# Side-chain replacements in a minibinder against an archaeal DUF1667 protein

The target was a DUF1667 domain-containing protein from Archaea.

Target sequence: MKKSYFVTCTLCPMGCRIEVVVEDGKILEIKGNECKKGEKYAIDEFSNPCRILTTTVRIQGGLLPKLPVRSTEPIPKKLIPSGVKEVKKAKVKAPVNYGDVILRNIFNLGVDIVSSRDLEKENKEKKNG

Starting minibinder sequence: QEYVEEYELDDLAMFVVEMMKGRSLDVVMKEAIKEFEEQRDIFVSKKDRNKAKKLAKKYLKQQ

Backbone model:
Amino acid sequence: MKKSYFVTCTLCPMGCRIEVVVEDGKILEIKGNECKKGEKYAIDEFSNPCRILTTTVRIQGGLLPKLPVRSTEPIPKKLIPSGVKEVKKAKVKAPVNYGDVILRNIFNLGVDIVSSRDLEKENKEKKNG
Amino acid sequence: QEYVEEYELDDLAMFVVEMMKGRSLDVVMKEAIKEFEEQRDIFVSKKDRNKAKKLAKKYLKQQ
């Protein structure tokens, strides 16, 4: 059964509205692109959409109990649920700085997961002693 | 057992906070929810949207 998916190409000022016609998971036709770059954009976005992975992890001794983290580059969208599970296994201790690597080279993609903020130690938890 | 194993409200709340980038929480809520649902391949109920909004406000006050 044929289905149409629409993407807007952002590669140039034209802003082409591109229709991707698909049947049984296979691309049959690309319509609406004004150039070959638009065609490739639509194929890539339909076939292998990539997004920045964003999640939180537990952090010990921080002013907050959760640390927001993100991938350094977009990764395949289909890998994001699995990537979140991998990242949540990380054990992180405060302090951290923006950009600190939390998990290196996730899924061997050459992409790191890094802290997306500074997070200082909880200094009000000092012991009297 | 693990009742919110597919996603944690903290994840959604912080996803919203990170998307704000100087905009207001109300402005980004719909966009953030849509993007979060797409990235995690999940559905976020209206109840969870409301809870996440409150949690996001709590995190913002702690900063």
């Amino acid at each position: 059964m044929k289905k149409s998916y629409f993407v807007t190409c952002t590669l140039c000022p034209m802003g082409c509205r591109i229709e991707v016609v698909v049947e049984d998971g296979k691309i049959l036709e690309i319509k609406g692109n004004e150039c070959k770059k638009g065609e490739k954009y639509a194929i890539d976005e339909f076939s292998n959409p990539c997004r920045i992975l964003t999640t939180t992890v537990r952090i010990q001794g921080g002013l907050l109990p959760k640390l927001p983290v993100r991938s350094t580059e977009p990764i395949p969208k289909k890998l994001i649920p699995s990537g979140v599970k991998e990242v949540k296994k990380a054990k992180v201790k405060a302090p951290v700085n923006y950009g600190d690597v939390i998990l290196r080279n996730i899924f061997n993609l050459g992409v790191d997961i890094v802290s997306s903020r500074d997070l200082e130690k909880e200094n009000k938890e000092k012991k009297n002693g | 057992q693990e009742y919110v194993e597919e996603y944690e409200l903290d994840d959604l709340a912080m996803f919203v906070v990170e998307m704000m980038k100087g905009r207001s929480l109300d402005v980004v809520m719909k966009e953030a929810i849509k993007e979060f649902e797409e990235q995690r391949d999940i559905f976020v109920s209206k109840k969870d949207r409301n809870k996440a909004k409150k949690l996001a406000k709590k995190y913002l006050k702690q900063q």

Nothing here was measured; all structures and outcomes are computed predictions.

## 1. Position 38

When E to K at position 38 was introduced into the starting binder, predicted binding held about steady. Binder E38, in helix 2, had rested against target K77 and formed a salt bridge with it, whereas the positively charged K38 found no lasting partner.

The binder also shifted. Its E8 and E35 lost their salt bridges, while its Y7 settled against target V84 and K88 and its E18 paired with target R117. These gains may have offset the losses. The starting sequence remained the working design.

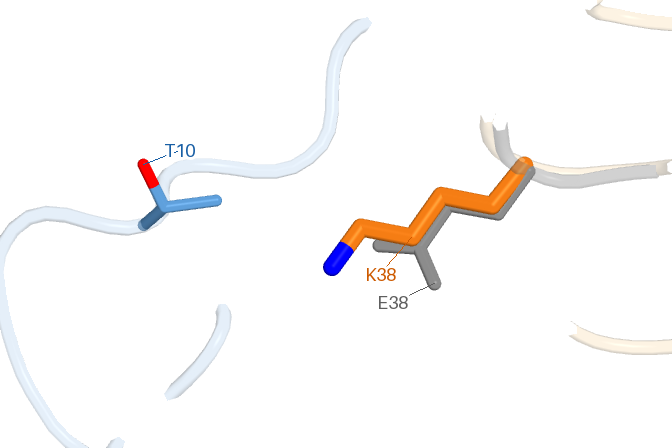
E to K at position 38 near target T10, with the old binder superimposed on the new pose, the old side chain gray, the new one orange and the target blue. Dashes in these pictures mark polar contacts in a single prediction; the discussion ignores those that don't recur across predictions.

## 2. Positions 38 and 63

The predicted effect on affinity of E to P at position 38 with Q to Y at position 63 was detrimental. Binder E38 had paired with target K77, and the terminal Q63 had hydrogen-bonded to target R117. The variant could not be placed reliably on the target. Proline removes the charge and can disrupt a helix, but the tyrosine may also have contributed. Neither replacement was kept.

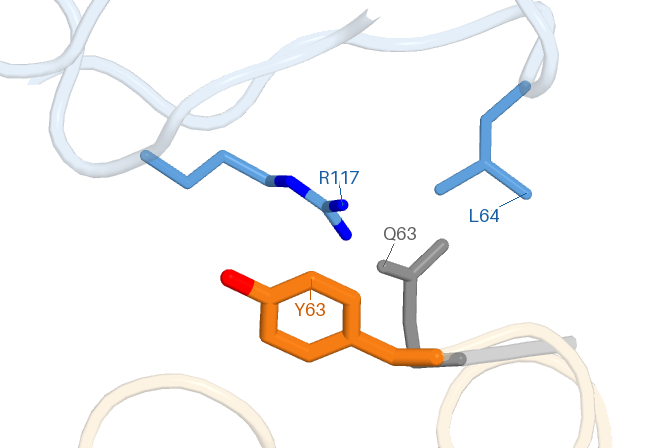
Q to Y at position 63, overlaid on the earlier pose beside target L64 and R117.

## 3. Positions 18 and 40

E to A at position 18 and R to L at position 40 were evaluated together, and the prediction was unfavorable. Binder E18, in helix 1, had only grazed target S116. R40, in helix 2, had hydrogen-bonded to target T55 and the backbone of target T54 while lying against target V84.

No dependable pose emerged, and the pair was dropped. Leucine's side chain cannot donate those hydrogen bonds, which is a plausible cause, although this variant did not separate the replacements.

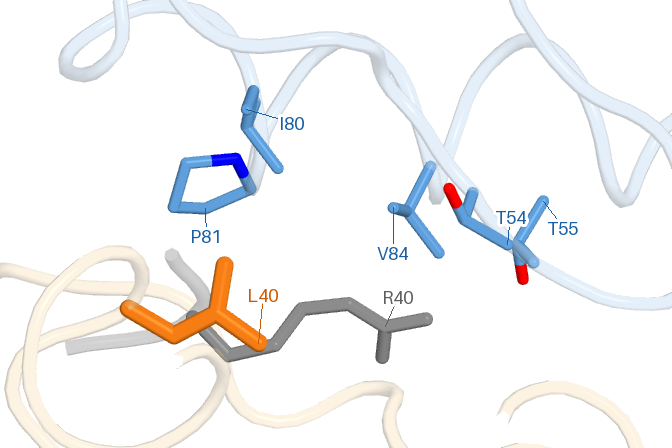
R to L at position 40, overlaid on the earlier pose near target T54, T55 and V84.

## 4. Positions 40 and 59

When R to W at position 40 and Y to F at position 59 were introduced, predicted binding declined. Tryptophan put a rigid ring where flexible arginine had reached target T54 and T55. Phenylalanine removed the hydroxyl from binder Y59, in helix 3, which had brushed target K66. The new arrangement was too uncertain to show which change mattered, and the working design stayed as it was.

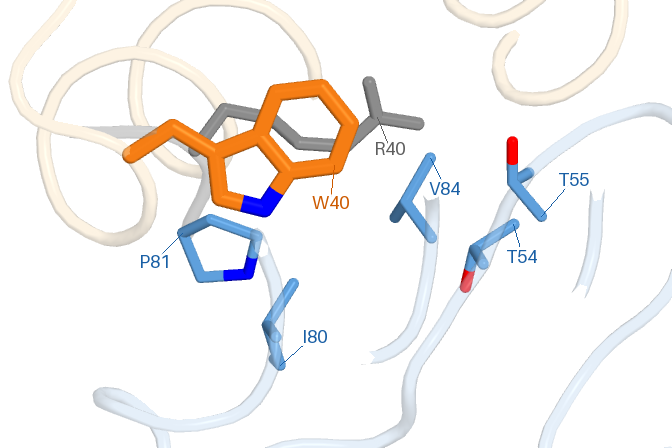
R to W at position 40, overlaid on the earlier pose among target T54, T55, I80 and V84.

## 5. Positions 11 and 40

Essentially no effect on affinity was expected from D to Y at position 11 with R to Y at position 40. Binder D11, in helix 1, had hydrogen-bonded to target T55 and T56 and paired with target K88. In a shifted pose, Y11 lay across target T54, T55, P68, V69 and R70 and hydrogen-bonded to target S116. Binder Y40 exchanged arginine's hydrogen bonds for packing against target I52 and T54.

Broad aromatic contact seemed to compensate for lost polar interactions, including the salt bridges from binder E8 to target K88 and from binder E35 to target R51. The variant was not carried forward.

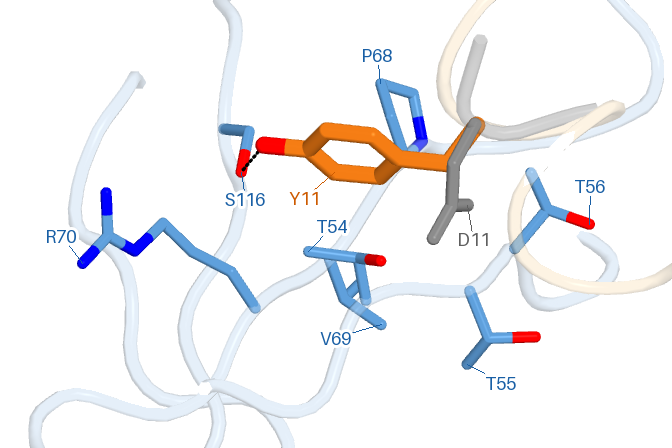
D to Y at position 11 near target T54, T55, P68 and S116, with the old binder superimposed on the new pose.

## 6. Positions 14 and 39

M to Y at position 14 and Q to F at position 39 were assessed, and the computed verdict was unfavorable. Binder M14, in helix 1, had nestled against target T56 and P68, and Q39, in helix 2, against target R51 and I80. Bulky rings may have fitted these sites less well than flexible chains, but there was no trustworthy pose to confirm this. Both replacements were discarded.

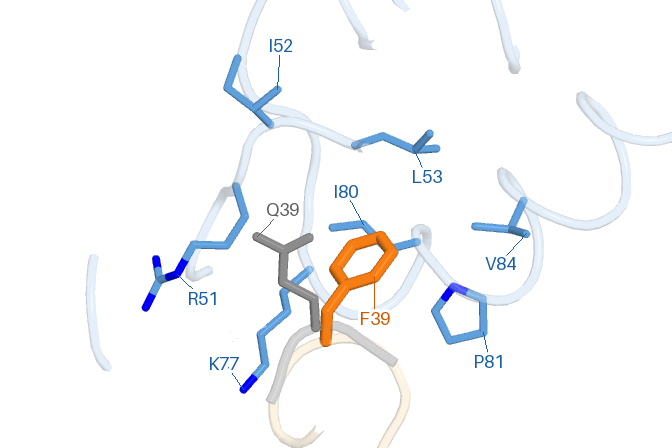
Q to F at position 39, overlaid on the earlier pose near target R51, I52, L53 and I80.

## 7. Position 59

When Y to F at position 59 was introduced alone, predicted binding declined. Removing just the hydroxyl left the binder's placement uncertain, a result that the marginal contact of Y59 with target K66 did not explain. It did suggest that tryptophan need not have been the sole cause in variant 4. Tyrosine was retained.

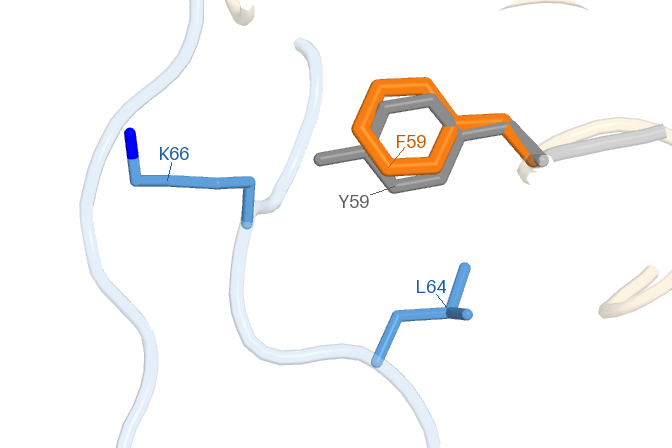
Y to F at position 59, overlaid on the earlier pose beside target L64 and K66.

## 8. Positions 14 and 15

The modelled effect on affinity of M to L at position 14 with F to D at position 15 was detrimental. In helix 1, M14 had contacted target T56 and P68, and F15 had covered target T54. The variant had no well-defined pose and was set aside. Branched leucine may have lacked methionine's reach, or a small charged aspartate may have been costly to bury in place of a ring.

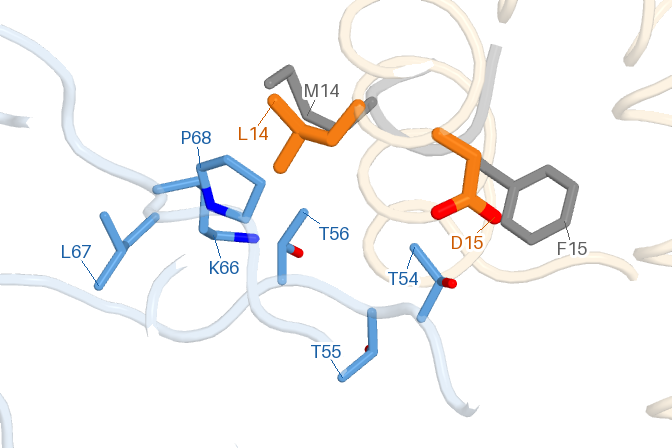
M to L at position 14 and F to D at position 15, overlaid on the earlier pose near target T54, T56 and P68.

## 9. Positions 15 and 39

F to S at position 15 and Q to Y at position 39 were evaluated, and the prediction was unfavorable. Serine removed the ring that had met target T54, while tyrosine added one near target R51 and I80. Either a gap or crowding could have been responsible, since the new contacts could not be established. The working design was unchanged.

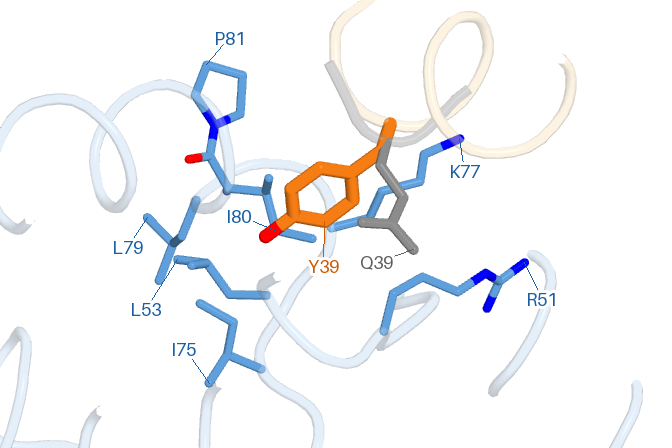
Q to Y at position 39, overlaid on the earlier pose near target R51, L53, K77 and I80.

## 10. Position 11

When D to L at position 11 was introduced, modelled binding declined. No reliable pose was found. Leucine resembles aspartate in shape but cannot reproduce its hydrogen bonds to target T55 and T56 or its salt bridge to target K88. The tyrosine tolerated in variant 5 still made a hydrogen bond, so a polar group may matter more here than charge itself. Binder D11 stayed.

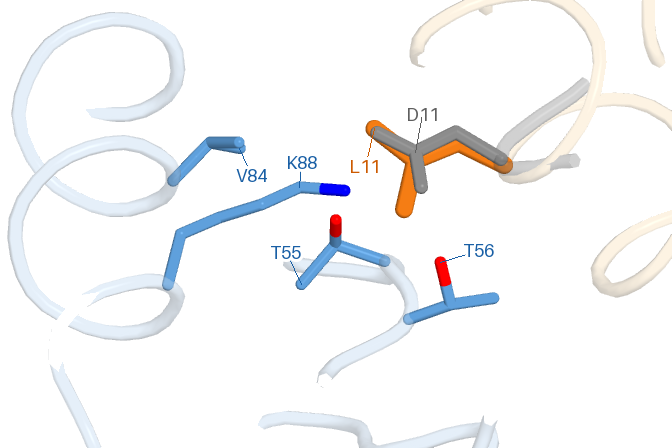
D to L at position 11, overlaid on the earlier pose among target T55, T56, V84 and K88.

## 11. Positions 12 and 19

The predicted effect on affinity of L to I at position 12 with M to D at position 19 was strongly beneficial. Neither helix 1 position touched the target consistently before or after, so direct contacts did not explain the gain.

The pose shifted, however. Binder Y7 met target K88, binder M14 reached target L64, and binder E38 gained a backbone hydrogen bond with target K77, while the binder's E8 and E35 lost their salt bridges. One or both replacements may have altered how the helices sat against each other or the target. This variant became the working design.

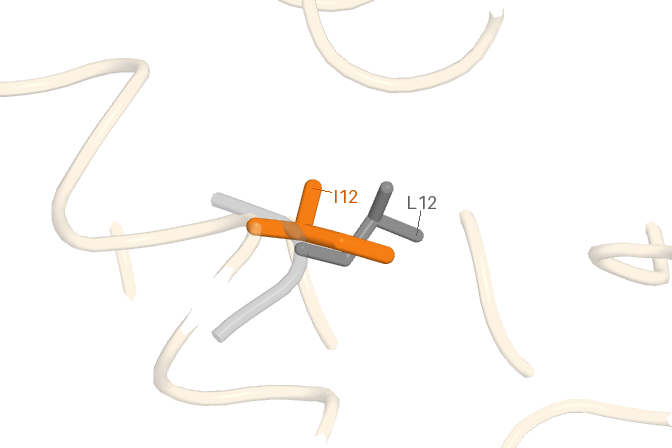
L to I at position 12, with no target residue near enough to be drawn.

## 12. Position 38

E to G at position 38 was assessed in the new working design, and the computed verdict was unfavorable. Binder E38 had by now formed salt bridges with target R51 and K77, and G38 kept only the backbone hydrogen bond to the latter. The lost charge pairing and glycine's low helix propensity were both plausible causes. Lysine had been tolerated in variant 1, but it favors helices and was tried in a different pose. Glycine was rejected.

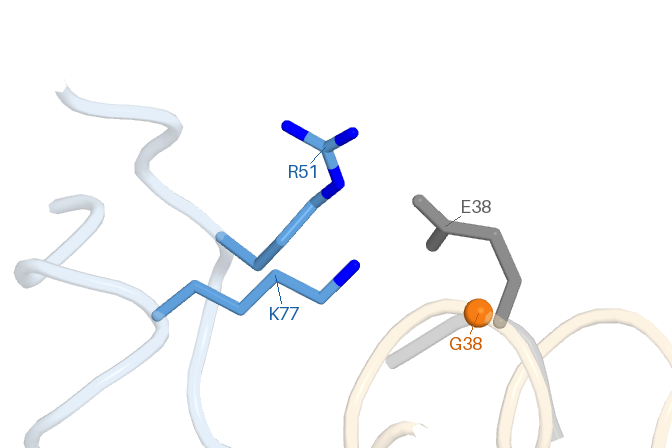
E to G at position 38 beside target R51 and K77.

## 13. Position 14

When M to D at position 14 was introduced, predicted binding fell sharply. Binder M14 had filled the space among target T56, L64 and K66, whose methyl and methylene groups suit a long nonpolar chain. With aspartate, no credible pose remained, probably because a short charged group could neither fill that space nor easily shed its water. Methionine was retained.

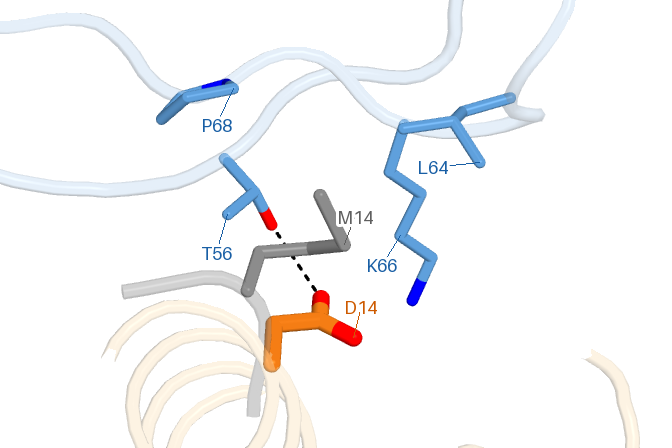
M to D at position 14 among target T56, L64, K66 and P68.

## 14. Positions 15 and 38

The expected effect on affinity of F to H at position 15 with E to D at position 38 was beneficial. Binder H15 kept a ring against target T54 but lost the contact with target T55. The shorter D38 gave up the salt bridge to target K77 while preserving the backbone hydrogen bond there and the salt bridge to target R51.

Next to it, binder Q39 gained packing against target L53 and a hydrogen bond to the backbone of target T54. Binder Q62 also reached target L64. The benefit may have come from this closer fit, though neither replacement could be credited alone. Both entered the working design.

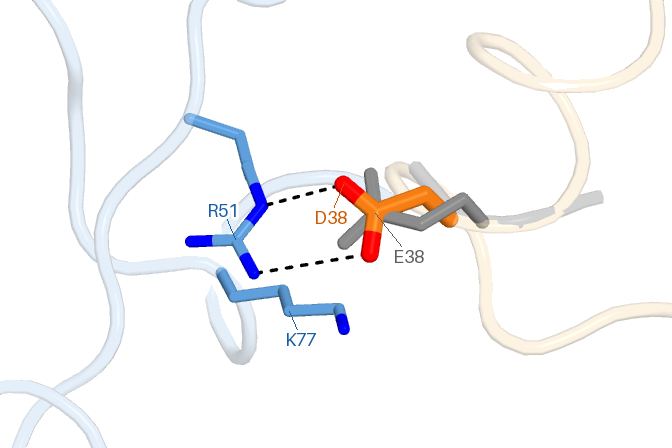
E to D at position 38 beside target R51 and K77.

## 15. Positions 15 and 39

H to G at position 15 and Q to F at position 39 were evaluated, and the prediction was strongly unfavorable. Binder Q39 had hydrogen-bonded to the target backbone at I52 and T54, which a phenyl ring cannot do. Glycine removed the side chain resting on target T54 and may have loosened helix 1. Either loss could explain why the variant lacked a convincing pose, and it was dropped.

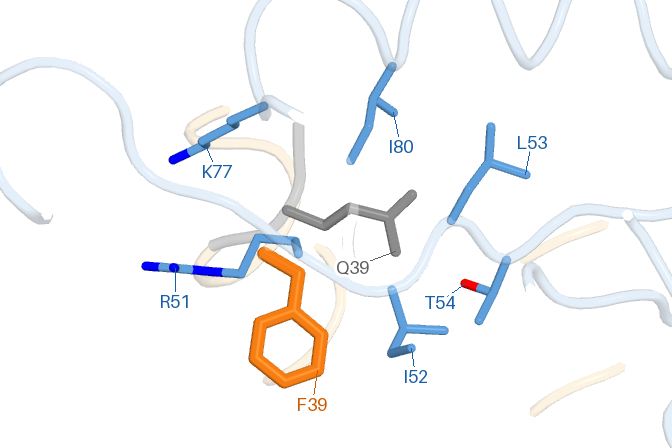
Q to F at position 39 near target I52, L53, T54 and I80.

## 16. Positions 38 and 59

When D to E at position 38 and Y to F at position 59 were introduced, modelled binding declined steeply. The restored E38 kept the backbone hydrogen bond with target K77 but did not pair with target R51. Binder Y59 had lain against target L64 and P65, whereas F59 touched only the proline. Binder Q39 also lost target L53, although binder Y7 gained target V84.

Phenylalanine had been unfavorable alone in variant 7, so the decline could not be assigned simply to the longer acid. Neither replacement was kept.

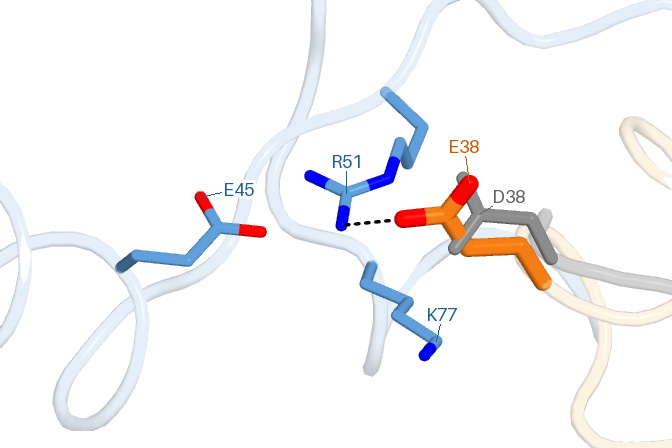
D to E at position 38 near target E45, R51 and K77.

## 17. Position 18

The predicted effect on affinity of E to A at position 18 was beneficial. Binder E18 had only skimmed target P68 and S116, while A18 tucked against target P68 and R117. A small, helix-favoring side chain probably let helix 1 sit more snugly.

Binder H15 gained a hydrogen bond to the backbone of target V69, and binder M14 reached target P65. Binder D11 now leaned against target T56, giving up its bond to that residue's backbone and its contacts with target T55. Alanine was kept. In hindsight, this pointed to leucine as the likelier problem in variant 3, although the surrounding sequence had changed.

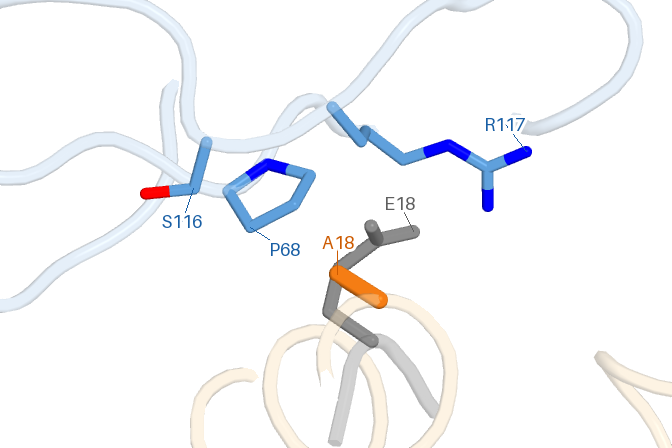
E to A at position 18 beside target P68, S116 and R117.

## The final design

Variant 17 was the best overall, with far better predicted binding than the start. It carried L to I at position 12, F to H at position 15, E to A at position 18, M to D at position 19 and E to D at position 38.

Final sequence: QEYVEEYELDDIAMHVVADMKGRSLDVVMKEAIKEFEDQRDIFVSKKDRNKAKKLAKKYLKQQ

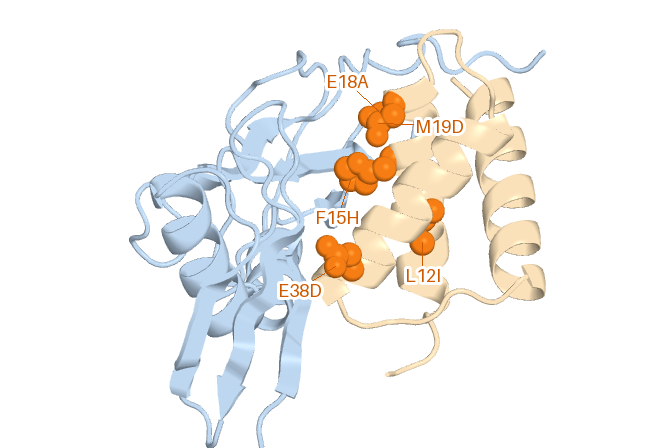
The whole final complex, with the target pale blue, the binder pale orange and the side chains that differ from the start as orange spheres.

## What this target wants from a binder

On binder helix 1, the predictions favored a polar residue at position 11, with aspartate engaging target T56 and K88, and a long nonpolar methionine at 14 against target T56 and L64 to K66. They also favored a ring at 15, where histidine both packed and hydrogen-bonded to the target backbone, and a small alanine at 18 beside target P68. Binder I12 and D19 were supported only as a pair, though D19 formed a salt bridge with target R70 in the final model.

On helix 2, they favored an acid at position 38 near target R51, with glutamine at 39 and arginine at 40 donating hydrogen bonds to the target backbone around T54. Binder E35 and D41 complemented target R70 and K77 but were never varied. On helix 3, tyrosine at 59, beside target L64, was preferred to phenylalanine.

The clearest choices to avoid, each predicted to weaken binding on its own, were leucine at 11, aspartate at 14, glycine at 38 and phenylalanine at 59. Small residues at 15, proline at 38, aromatic rings at 39, and leucine or tryptophan at 40 were disfavored only alongside other replacements, so the case against them was less certain.